# Fitting an antibody to an MBG domain

The antibody studied here covers a patch of loops and short stretches of strand on an MBG domain-containing protein from Algoriphagus aestuariicola. Small side chains such as threonine, alanine and serine make up much of this surface, interspersed with leucines and charged residues.

Target: EGNLEITERAIEVTADDQTKVYGEADPALTYQITSGSLAFSDAFTGALGRDAGEDVGNYAITQGTLALSSNYDLSFVEGNLEIT

Starting antibody Fv: VH: QVQLVQSGGEVKKPGASVKVSCKASGYTFTNDQISWVRQAPGQGLEWMGWITPANGQTNYEQKFQGRVTMTTDTSTGTAYMELRSLTSDDTAVYYCARVGQDRYDPDTSMGMDVWGQGTTVTVSS VL: DIQLTQSPDSLAVSLGERATINCKSSQSLYLKNLKKNALAWYQQKPGQPPKLLIYWASTRASGVPDRFSGSGSGTDFTLTISSLQAEDVAVYYCQQFAAVPWTFGGGTKVDIK

A model of the two together, with the target as the first chain:
């Protein structure tokens, strides 16, 4: 009798950099799959976040609640929101 | 006060379509996803899909793929769910619900924290 | 798809006594990157929409009384009502938000004995 072991699927997600002018609403926060891929019809749950603040400056775009099931080994690369 | 108010009940014949509206107020409509959940008489809850008002992206449960269309009108803060090719199995109460998220809070709930009052759809010949 | 199995289907409990509802998932609900279990509990009273009670397996939603608590991890979860009150008569549902499609348990009806 043998075993089949199914291991986690590796995937890397990188947040896109964004800009906005002081006083404007945030743009939609977006990301790209930069390594690996989704299997079947799987999809991300949750959403990106960012460091709080509205003054001119730079704010990390964070993973927030963006997630995949326990079948994945998800790596995340932060992005930047520049307010000018 | 955060609130979701749905359109009134409807009676439909098999083969028809229904479009349920869900008017949001008391929060920034584009901040949070809207989920649609239905409940057949005497039965449990069934997730149908969600829509992200900020970009119009949808994710539908496979059972409804091809029969459902979820949309939003951001100028009025209203979400819509249209279900086509109705059968008697589609008789249910249809709920919209906000999926709570605060992009600045990594401990945000991701739960369906505000629900509409429900819209009863009855499909009979 | 992740299946959630609730037990029991119905439960009768005397006022002031403890009610315990179990939810078992077909796959782990633990999200490694968030270090949390993606499980919520809802209460639904007759003629009303569901109400969020618990999220991330154990965190009470705002305004939910202390007698409600959630516990468990991985595949096994529990909702406990430490001292049942008359207003707690309802159907309770677990729901996973770890993977699409989101799914609910079959519900547990709680009544006064």
């Amino acid at each position: 009798e043998g075993n089949l072991e199914i291991t986690e699927r590796a995937i890397e997600v990188t947040a896109d950099d964004q800009t906005k002018v002081y006083g404007e609403a945030d743009p939609a926060l977006t990301y790209q799959i930069t390594s690996g891929s989704l299997a079947f019809s799987d999809a991300f749950t949750g959403a990106l976040g960012r460091d709080a603040g509205e003054d001119v400056g730079n704010y990390a775009i964070t993973q927030g609640t963006l997630a995949l099931s326990s079948n994945y080994d998800l790596s995340f690369v932060e992005g930047n929101l520049e307010i000018t | 006060q955060v609130q979701l108010v749905q359109s009134g009940g409807e009676v439909k014949k098999p083969g028809a379509s229904v479009k349920v509206s869900c008017k949001a107020s008391g929060y920034t409509f584009t901040n949070d996803q809207i989920s649609w959940v239905r409940q057949a008489p005497g039965q449990g809850l069934e997730w149908m899909g969600w829509i992200t008002p900020a970009n119009g992206q949808t994710n539908y449960e496979q059972k409804f793929q091809g029969r459902v269309t979820m949309t939003t009108d951001t100028s009025t803060g209203t979400a819509y769910m249209e279900l086509r090719s109705l059968t008697s199995d589609d008789t249910a109460v249809y709920y919209c619900a906000r999926v709570g998220q605060d992009r600045y809070d990594p401990d945000t709930s991701m739960g369906m924290d505000v629900w509409g009052q429900g819209t009863t759809v009855t499909v009979s010949s | 798809d992740i299946q959630l199995t609730q037990s029991p289907d119905s439960l009768a409990v005397s006022l002031g006594e403890r009610a315990t509802i179990n939810c078992k998932s077909s796959q782990s609900l633990y999200l490694k990157n968030l270090k949390k279990n993606a499980l919520a509990w809802y209460q639904q009273k007759p003629g009303q929409p569901p109400k969020l009670l618990i999220y991330w397996a154990s965190t009470r939603a705002s305004g939910v009384p202390d007698r409600f608590s959630g516990s468990g991890s991985g595949t096994d979860f529990t909702l406990t009502i430490s001292s049942l009150q008359a207003e707690d008569v309802a159907v309770y549902y677990c729901q996973q938000f770890a993977a699409v499609p989101w799914t609910f348990g079959g519900g547990t009806k709680v009544d006064i004995k």

All structures and binding effects here come from computation rather than experiment. Antibody residues are marked heavy or light and numbered sequentially along each chain.

## Light CDR3 and its neighbours

Light A98 grazes target T45, L68 and S69, while light V100 brushes target A43, F44 and T45. What happens with A to R at position 98 and V to G at position 100?

Result: Predicted binding is greatly reduced, and the mutant cannot be placed reliably on the target. Arginine may crowd the interface, or glycine may loosen the loop.

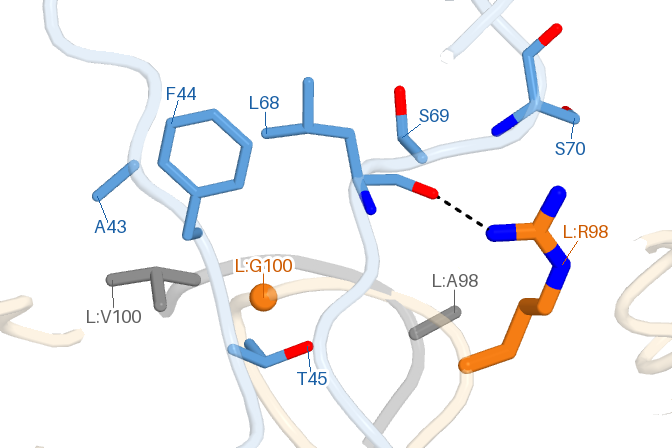
Light A to R at position 98 and V to G at position 100 near target T45 and S69, with old side chains gray, new ones orange and target residues blue. Dashes in these pictures mark polar contacts in a single prediction; a bond that most other predictions lack is treated as absent in the text.

Heavy T108 skims target T65, and light N33 rests against target L74, hydrogen-bonding to its backbone. What about T to I at heavy position 108 with N to T at light position 33?

Result: This mutant comes out far behind in the prediction. No dependable model of the complex emerges, so the contacts cannot explain why.

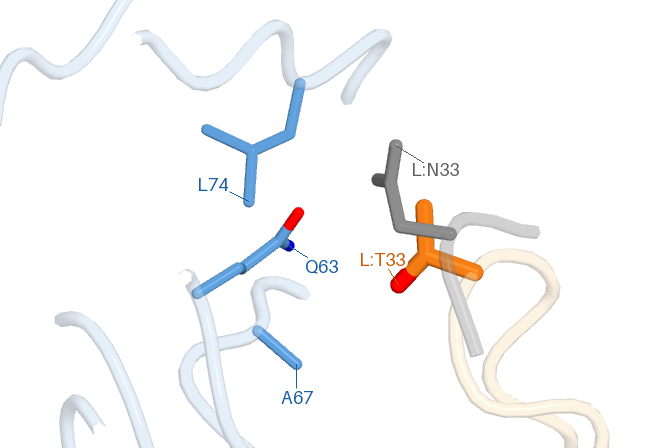
Light N to T at position 33, with target Q63, A67 and L74.

Light A98 makes only glancing contact around target S69. What does A to P at position 98 do?

Result: The substitution is predicted to improve binding and is carried forward. Light P98 forms a backbone hydrogen bond with target S69. Light F97 gains a backbone hydrogen bond to target T45 and light L34 meets target Q63, though light N33 loses its packing against target L74. Proline's ring may hold the loop in a suitable shape.

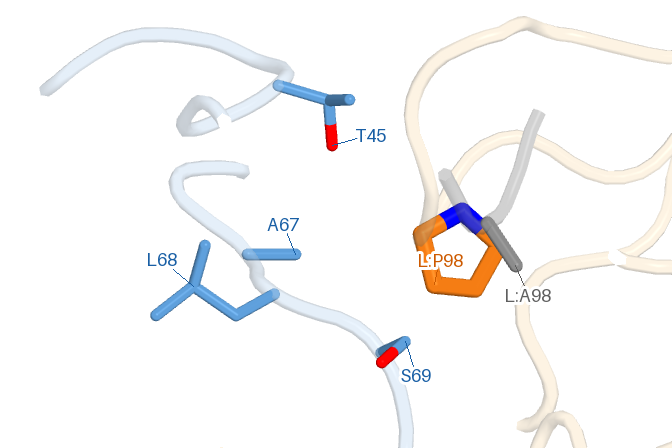
Light A to P at position 98, with target T45 and S69.

Heavy Q101 hydrogen-bonds to target T65 and the backbone of target A47, while light F97 has its backbone bond with target T45. How do Q to F at heavy position 101 and F to Y at light position 97 fare?

Result: Predicted binding is essentially unchanged from the best design so far, and neither is kept. Light Y97 retains the backbone bond. Heavy F101 lies against target A47, L48 and T65, perhaps making up in packing for the lost hydrogen bonds.

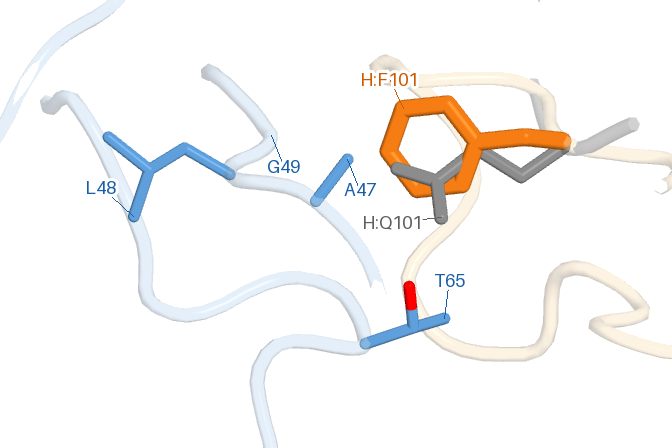
Heavy Q to F at position 101, with target A47, L48 and T65.

Light P98 bonds to target S69 through its backbone. What follows from P to V at position 98?

Result: The predicted effect is negative, so proline stays. Valine touches target S69 without that bond, and other contacts disappear, including heavy W50 with target T45. This suggests that loop shape matters more here than nonpolar bulk.

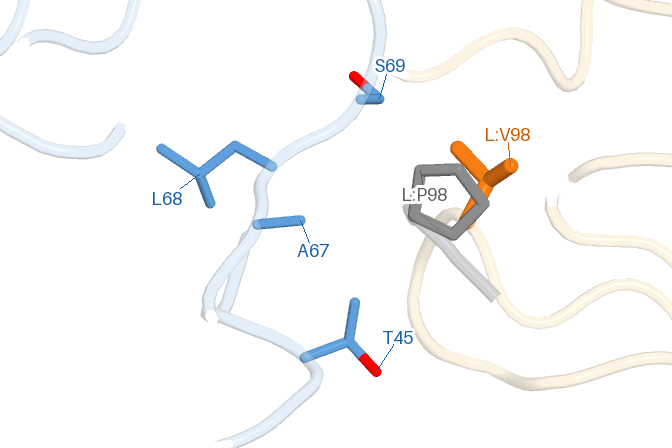
Light P to V at position 98, with target L68 and S69.

Heavy N59 just reaches target A43, and light Q27 skirts target S69, S70 and N71. What comes of N to R at heavy position 59 with Q to D at light position 27?

Result: The pair is predicted to impair binding and is dropped. Heavy R59 hydrogen-bonds to the backbone of target S41, but heavy W50, light N33 and light L34 lose contacts with target T45, L74 and Q63, respectively. Those losses may outweigh the gain.

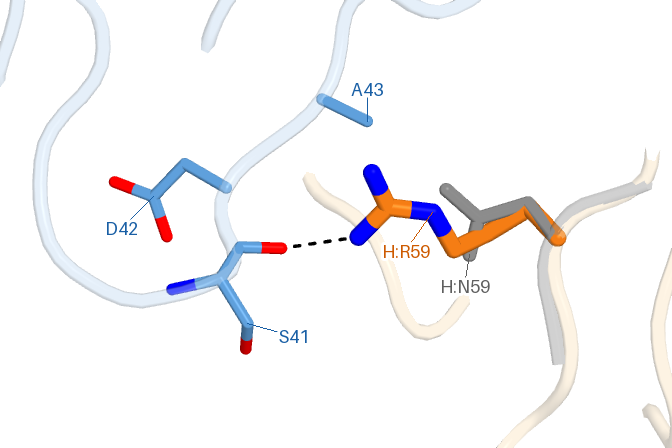
Heavy N to R at position 59, with target S41 and A43.

## Heavy CDR3 and the target loop around G64

Heavy R103 forms a salt bridge with target D26, leans on target L29 and shares a backbone hydrogen bond with target R50. Light N33 bonds to the backbone of target L74. How do R to K at heavy position 103 and N to H at light position 33 compare?

Result: The mutant comes out ahead in the prediction and becomes the best design so far. Heavy K103 keeps the salt bridge and backbone bond, despite sitting near the positive charge of target R50. Light H33 packs against target Q63 and hydrogen-bonds to it and to the backbone of target G64. Heavy P106 also settles against that glycine, while light K32 loses its salt bridge with target E8. The new contacts may explain the gain, but neither substitution can be credited alone.

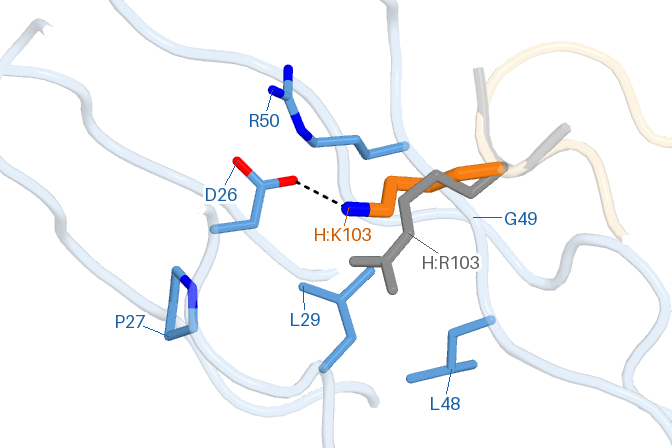
Heavy R to K at position 103, with target D26, L29 and R50.

Heavy P106 now rests on target G64, and heavy N59 still grazes target A43. What about N to S at position 59 with P to G at position 106?

Result: The predicted effect is strongly negative, and both are discarded. Heavy G106 has no lasting contact, and heavy Y104 trades its hydrogen bond with target R50 for one with target E54. Flexible glycine may let the loop shift, though it is not tested alone.

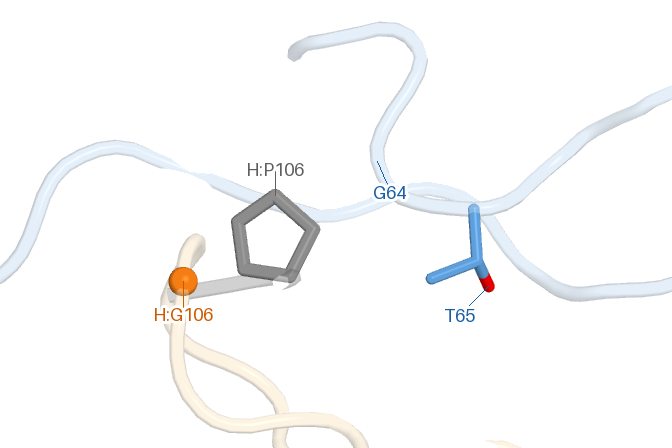
Heavy P to G at position 106, with target G64 and T65.

Light H33 bonds to target Q63 and G64, while light P98 now only brushes target T45 and A67 through S69. What happens with H to S at position 33 and P to Y at position 98?

Result: Predicted binding is sharply reduced, with no trustworthy placement on the target. Serine may be too short to replace histidine, or tyrosine too bulky to replace proline.

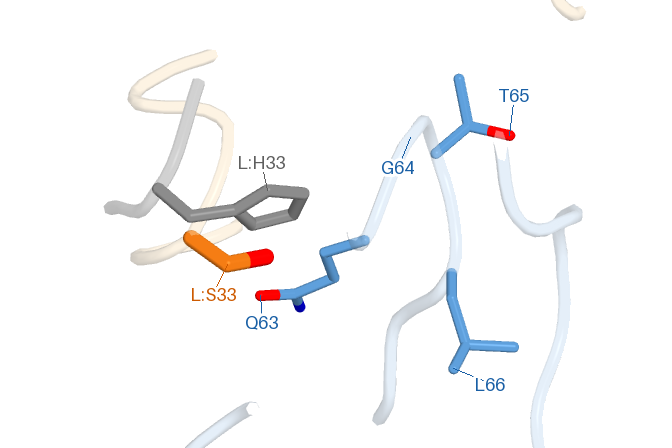
Light H to S at position 33, laid onto the earlier design's pose, with target Q63 and G64.

Heavy S109 makes faint contact with target T65. What does S to K at position 109 do?

Result: Predicted binding is about the same, so serine stays. Lysine finds no steady partner. Heavy M110 regains contact with target T65, and light P98 its bond to target S69, without evident benefit.

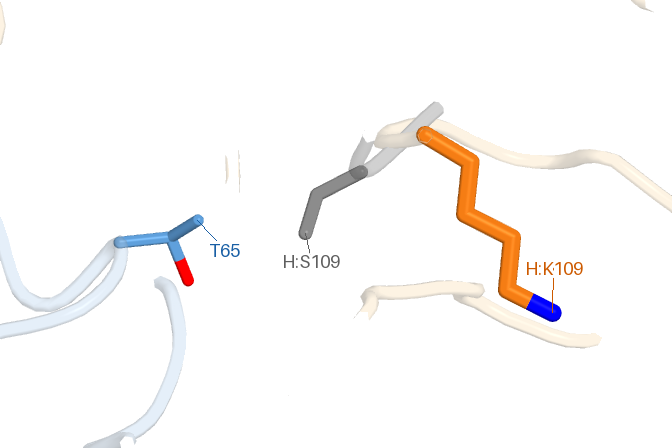
Heavy S to K at position 109, with target T65.

Heavy K103 pairs with target D26 and bonds to the backbone of target R50, close to that residue's like charge. How does K to T at position 103 fare?

Result: It is predicted to impair binding severely. Threonine loses both bonds and merely skims target L48 and G49. A long, positive side chain seems necessary to reach the aspartate.

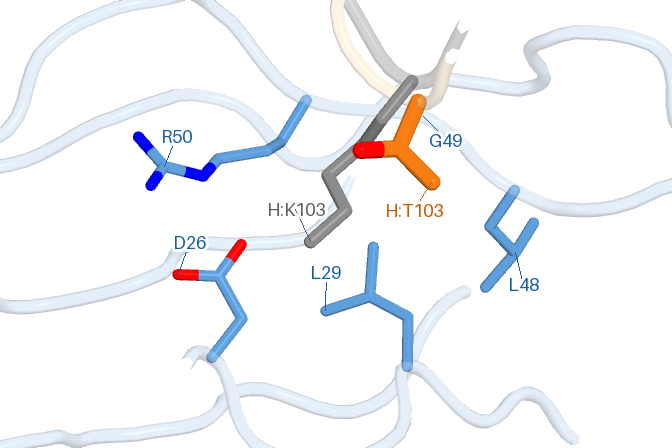
Heavy K to T at position 103, with target D26, G49 and R50.

## Around target T65 and the rim

Light W56 touches target T65 only lightly. What follows from W to M at position 56?

Result: The mutant falls far behind in the prediction, and its placement is uncertain. So slight a contact does not explain this, though tryptophan might support neighbouring antibody loops.

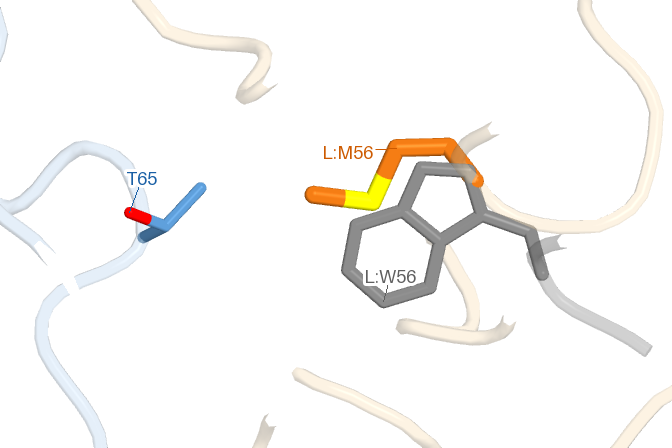
Light W to M at position 56, with target T65.

Light S28 grazes target S70, and light L34 brushes target G64 and T65. What about S to L at position 28 with L to Y at position 34?

Result: Predicted binding is again greatly reduced, with no reliable complex. Either larger side chain could disturb the fit of light CDR1.

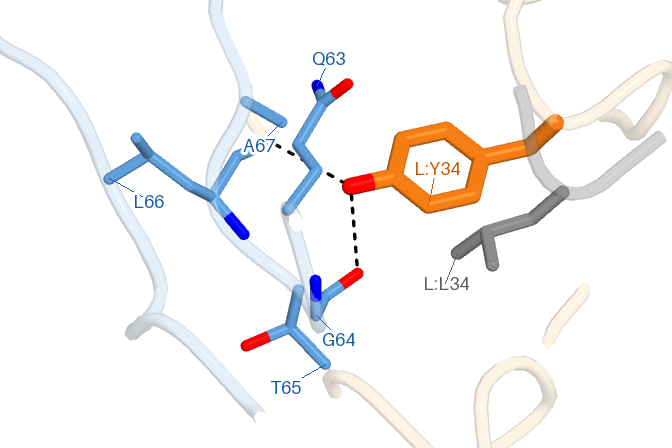
Light L to Y at position 34, with target G64 and T65.

Neither heavy G100 nor heavy D105 touches the target consistently. What comes of G to Y at position 100 with D to N at position 105?

Result: Predicted binding is improved, and both join the best design so far. Neither new residue makes steady contact, so contacts do not explain the gain. Tyrosine might brace the loop, or losing a negative charge might suit this acidic target.

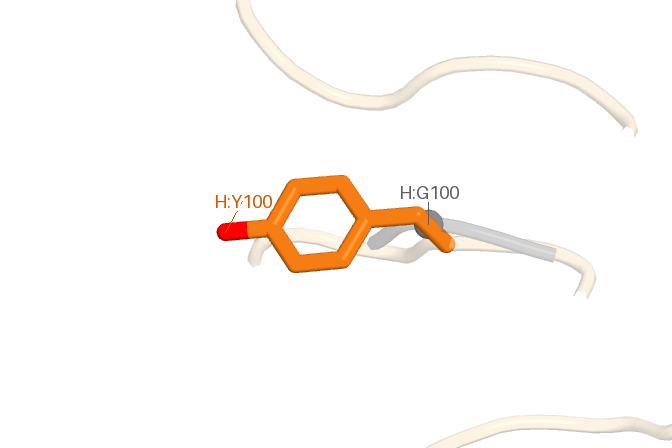
Heavy G to Y at position 100, with no target residue close enough to draw.

Heavy S109 still just reaches target T65. What does S to E at position 109 do?

Result: The predicted effect is negative. Glutamate finds no lasting partner, and heavy K103 loses packing against target L29. Since lysine is tolerated at heavy position 109, negative charge is a plausible cause.

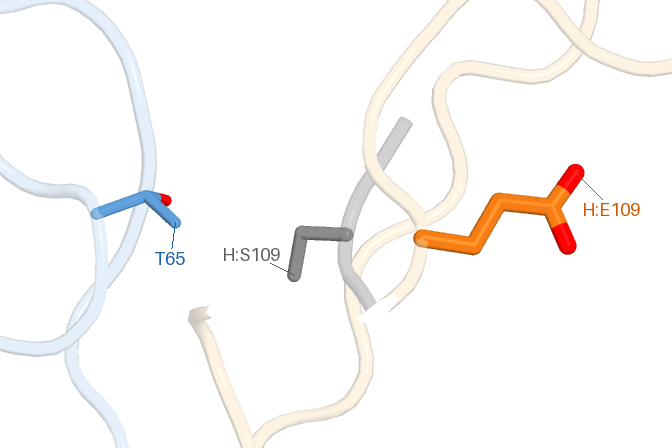
Heavy S to E at position 109, with target T65.

Light S28 sits at the edge of contact with target S70. How does S to D at position 28 compare?

Result: The mutant comes out roughly level in the prediction and is not kept. Aspartate makes the same faint contact, suggesting room for a small polar residue.

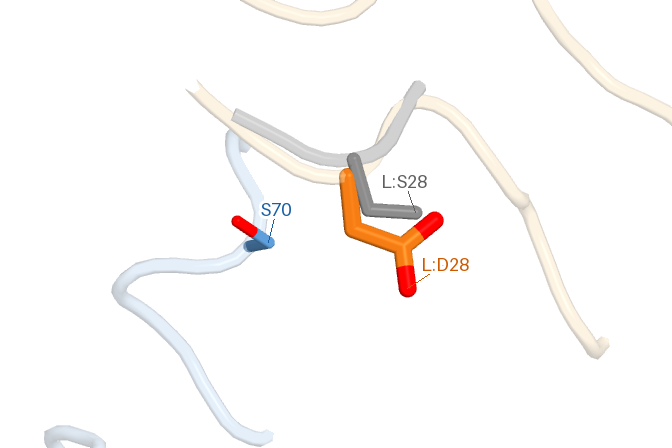
Light S to D at position 28, with target S70.

Light L31 lies against target A67. What happens with L to F at position 31?

Result: Predicted binding is reduced. Phenylalanine spreads across target T65, L66 and A67, but light L34 loses its packing against target T65. The ring may displace its neighbour.

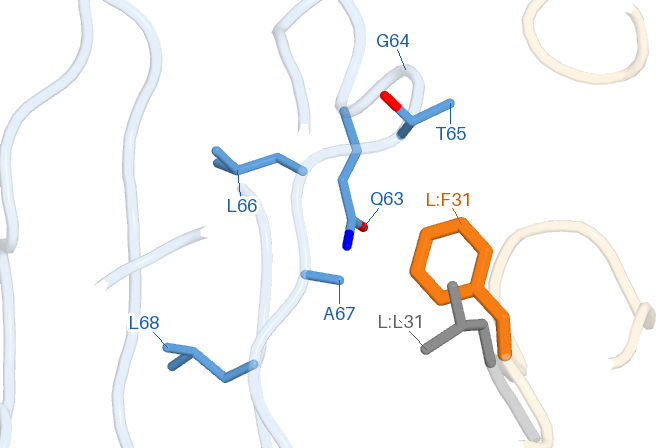
Light L to F at position 31, with target T65, L66 and A67.

## The whole interface

The best design overall carries light N to H at position 33 and A to P at position 98, plus heavy G to Y at position 100, R to K at position 103 and D to N at position 105. It comes out far ahead of the start in the prediction, with moderate confidence in its modelled interface.

Final design: VH: QVQLVQSGGEVKKPGASVKVSCKASGYTFTNDQISWVRQAPGQGLEWMGWITPANGQTNYEQKFQGRVTMTTDTSTGTAYMELRSLTSDDTAVYYCARVYQDKYNPDTSMGMDVWGQGTTVTVSS VL: DIQLTQSPDSLAVSLGERATINCKSSQSLYLKHLKKNALAWYQQKPGQPPKLLIYWASTRASGVPDRFSGSGSGTDFTLTISSLQAEDVAVYYCQQFPAVPWTFGGGTKVDIK

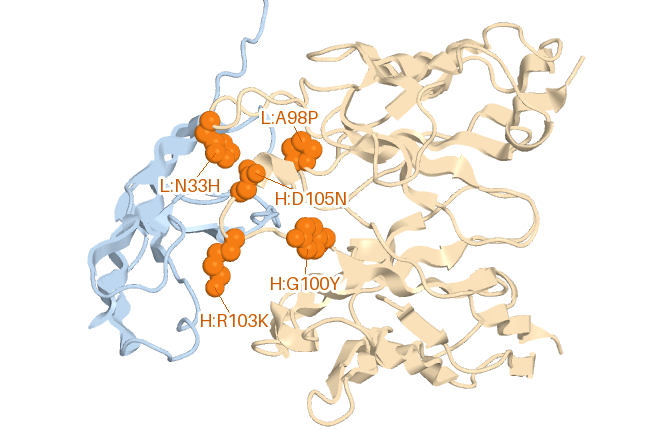
The final complex, with the target pale blue, the antibody pale orange and side chains that differ from the start as orange spheres.

On the heavy chain, the predictions favor a long, positive side chain at position 103 to reach target D26. Beside it, heavy Y104 engages target R50, heavy Q101 bonds to target T65, and heavy P106 rests on target G64. Heavy Y100 and N105 are favored as a pair.

On the light chain, they favor proline at position 98, leucine at 31 against target A67, and tryptophan at 56. Light H33 bonding to target Q63 and G64, and light L34 against target T65, also appear suitable, though like heavy P106 they are tested only in combination.

The predictions argue against a short, neutral residue at heavy position 103, negative charge at heavy position 109 and an aromatic ring at light position 31. They also warn against treating a residue as expendable because it makes little contact with the target.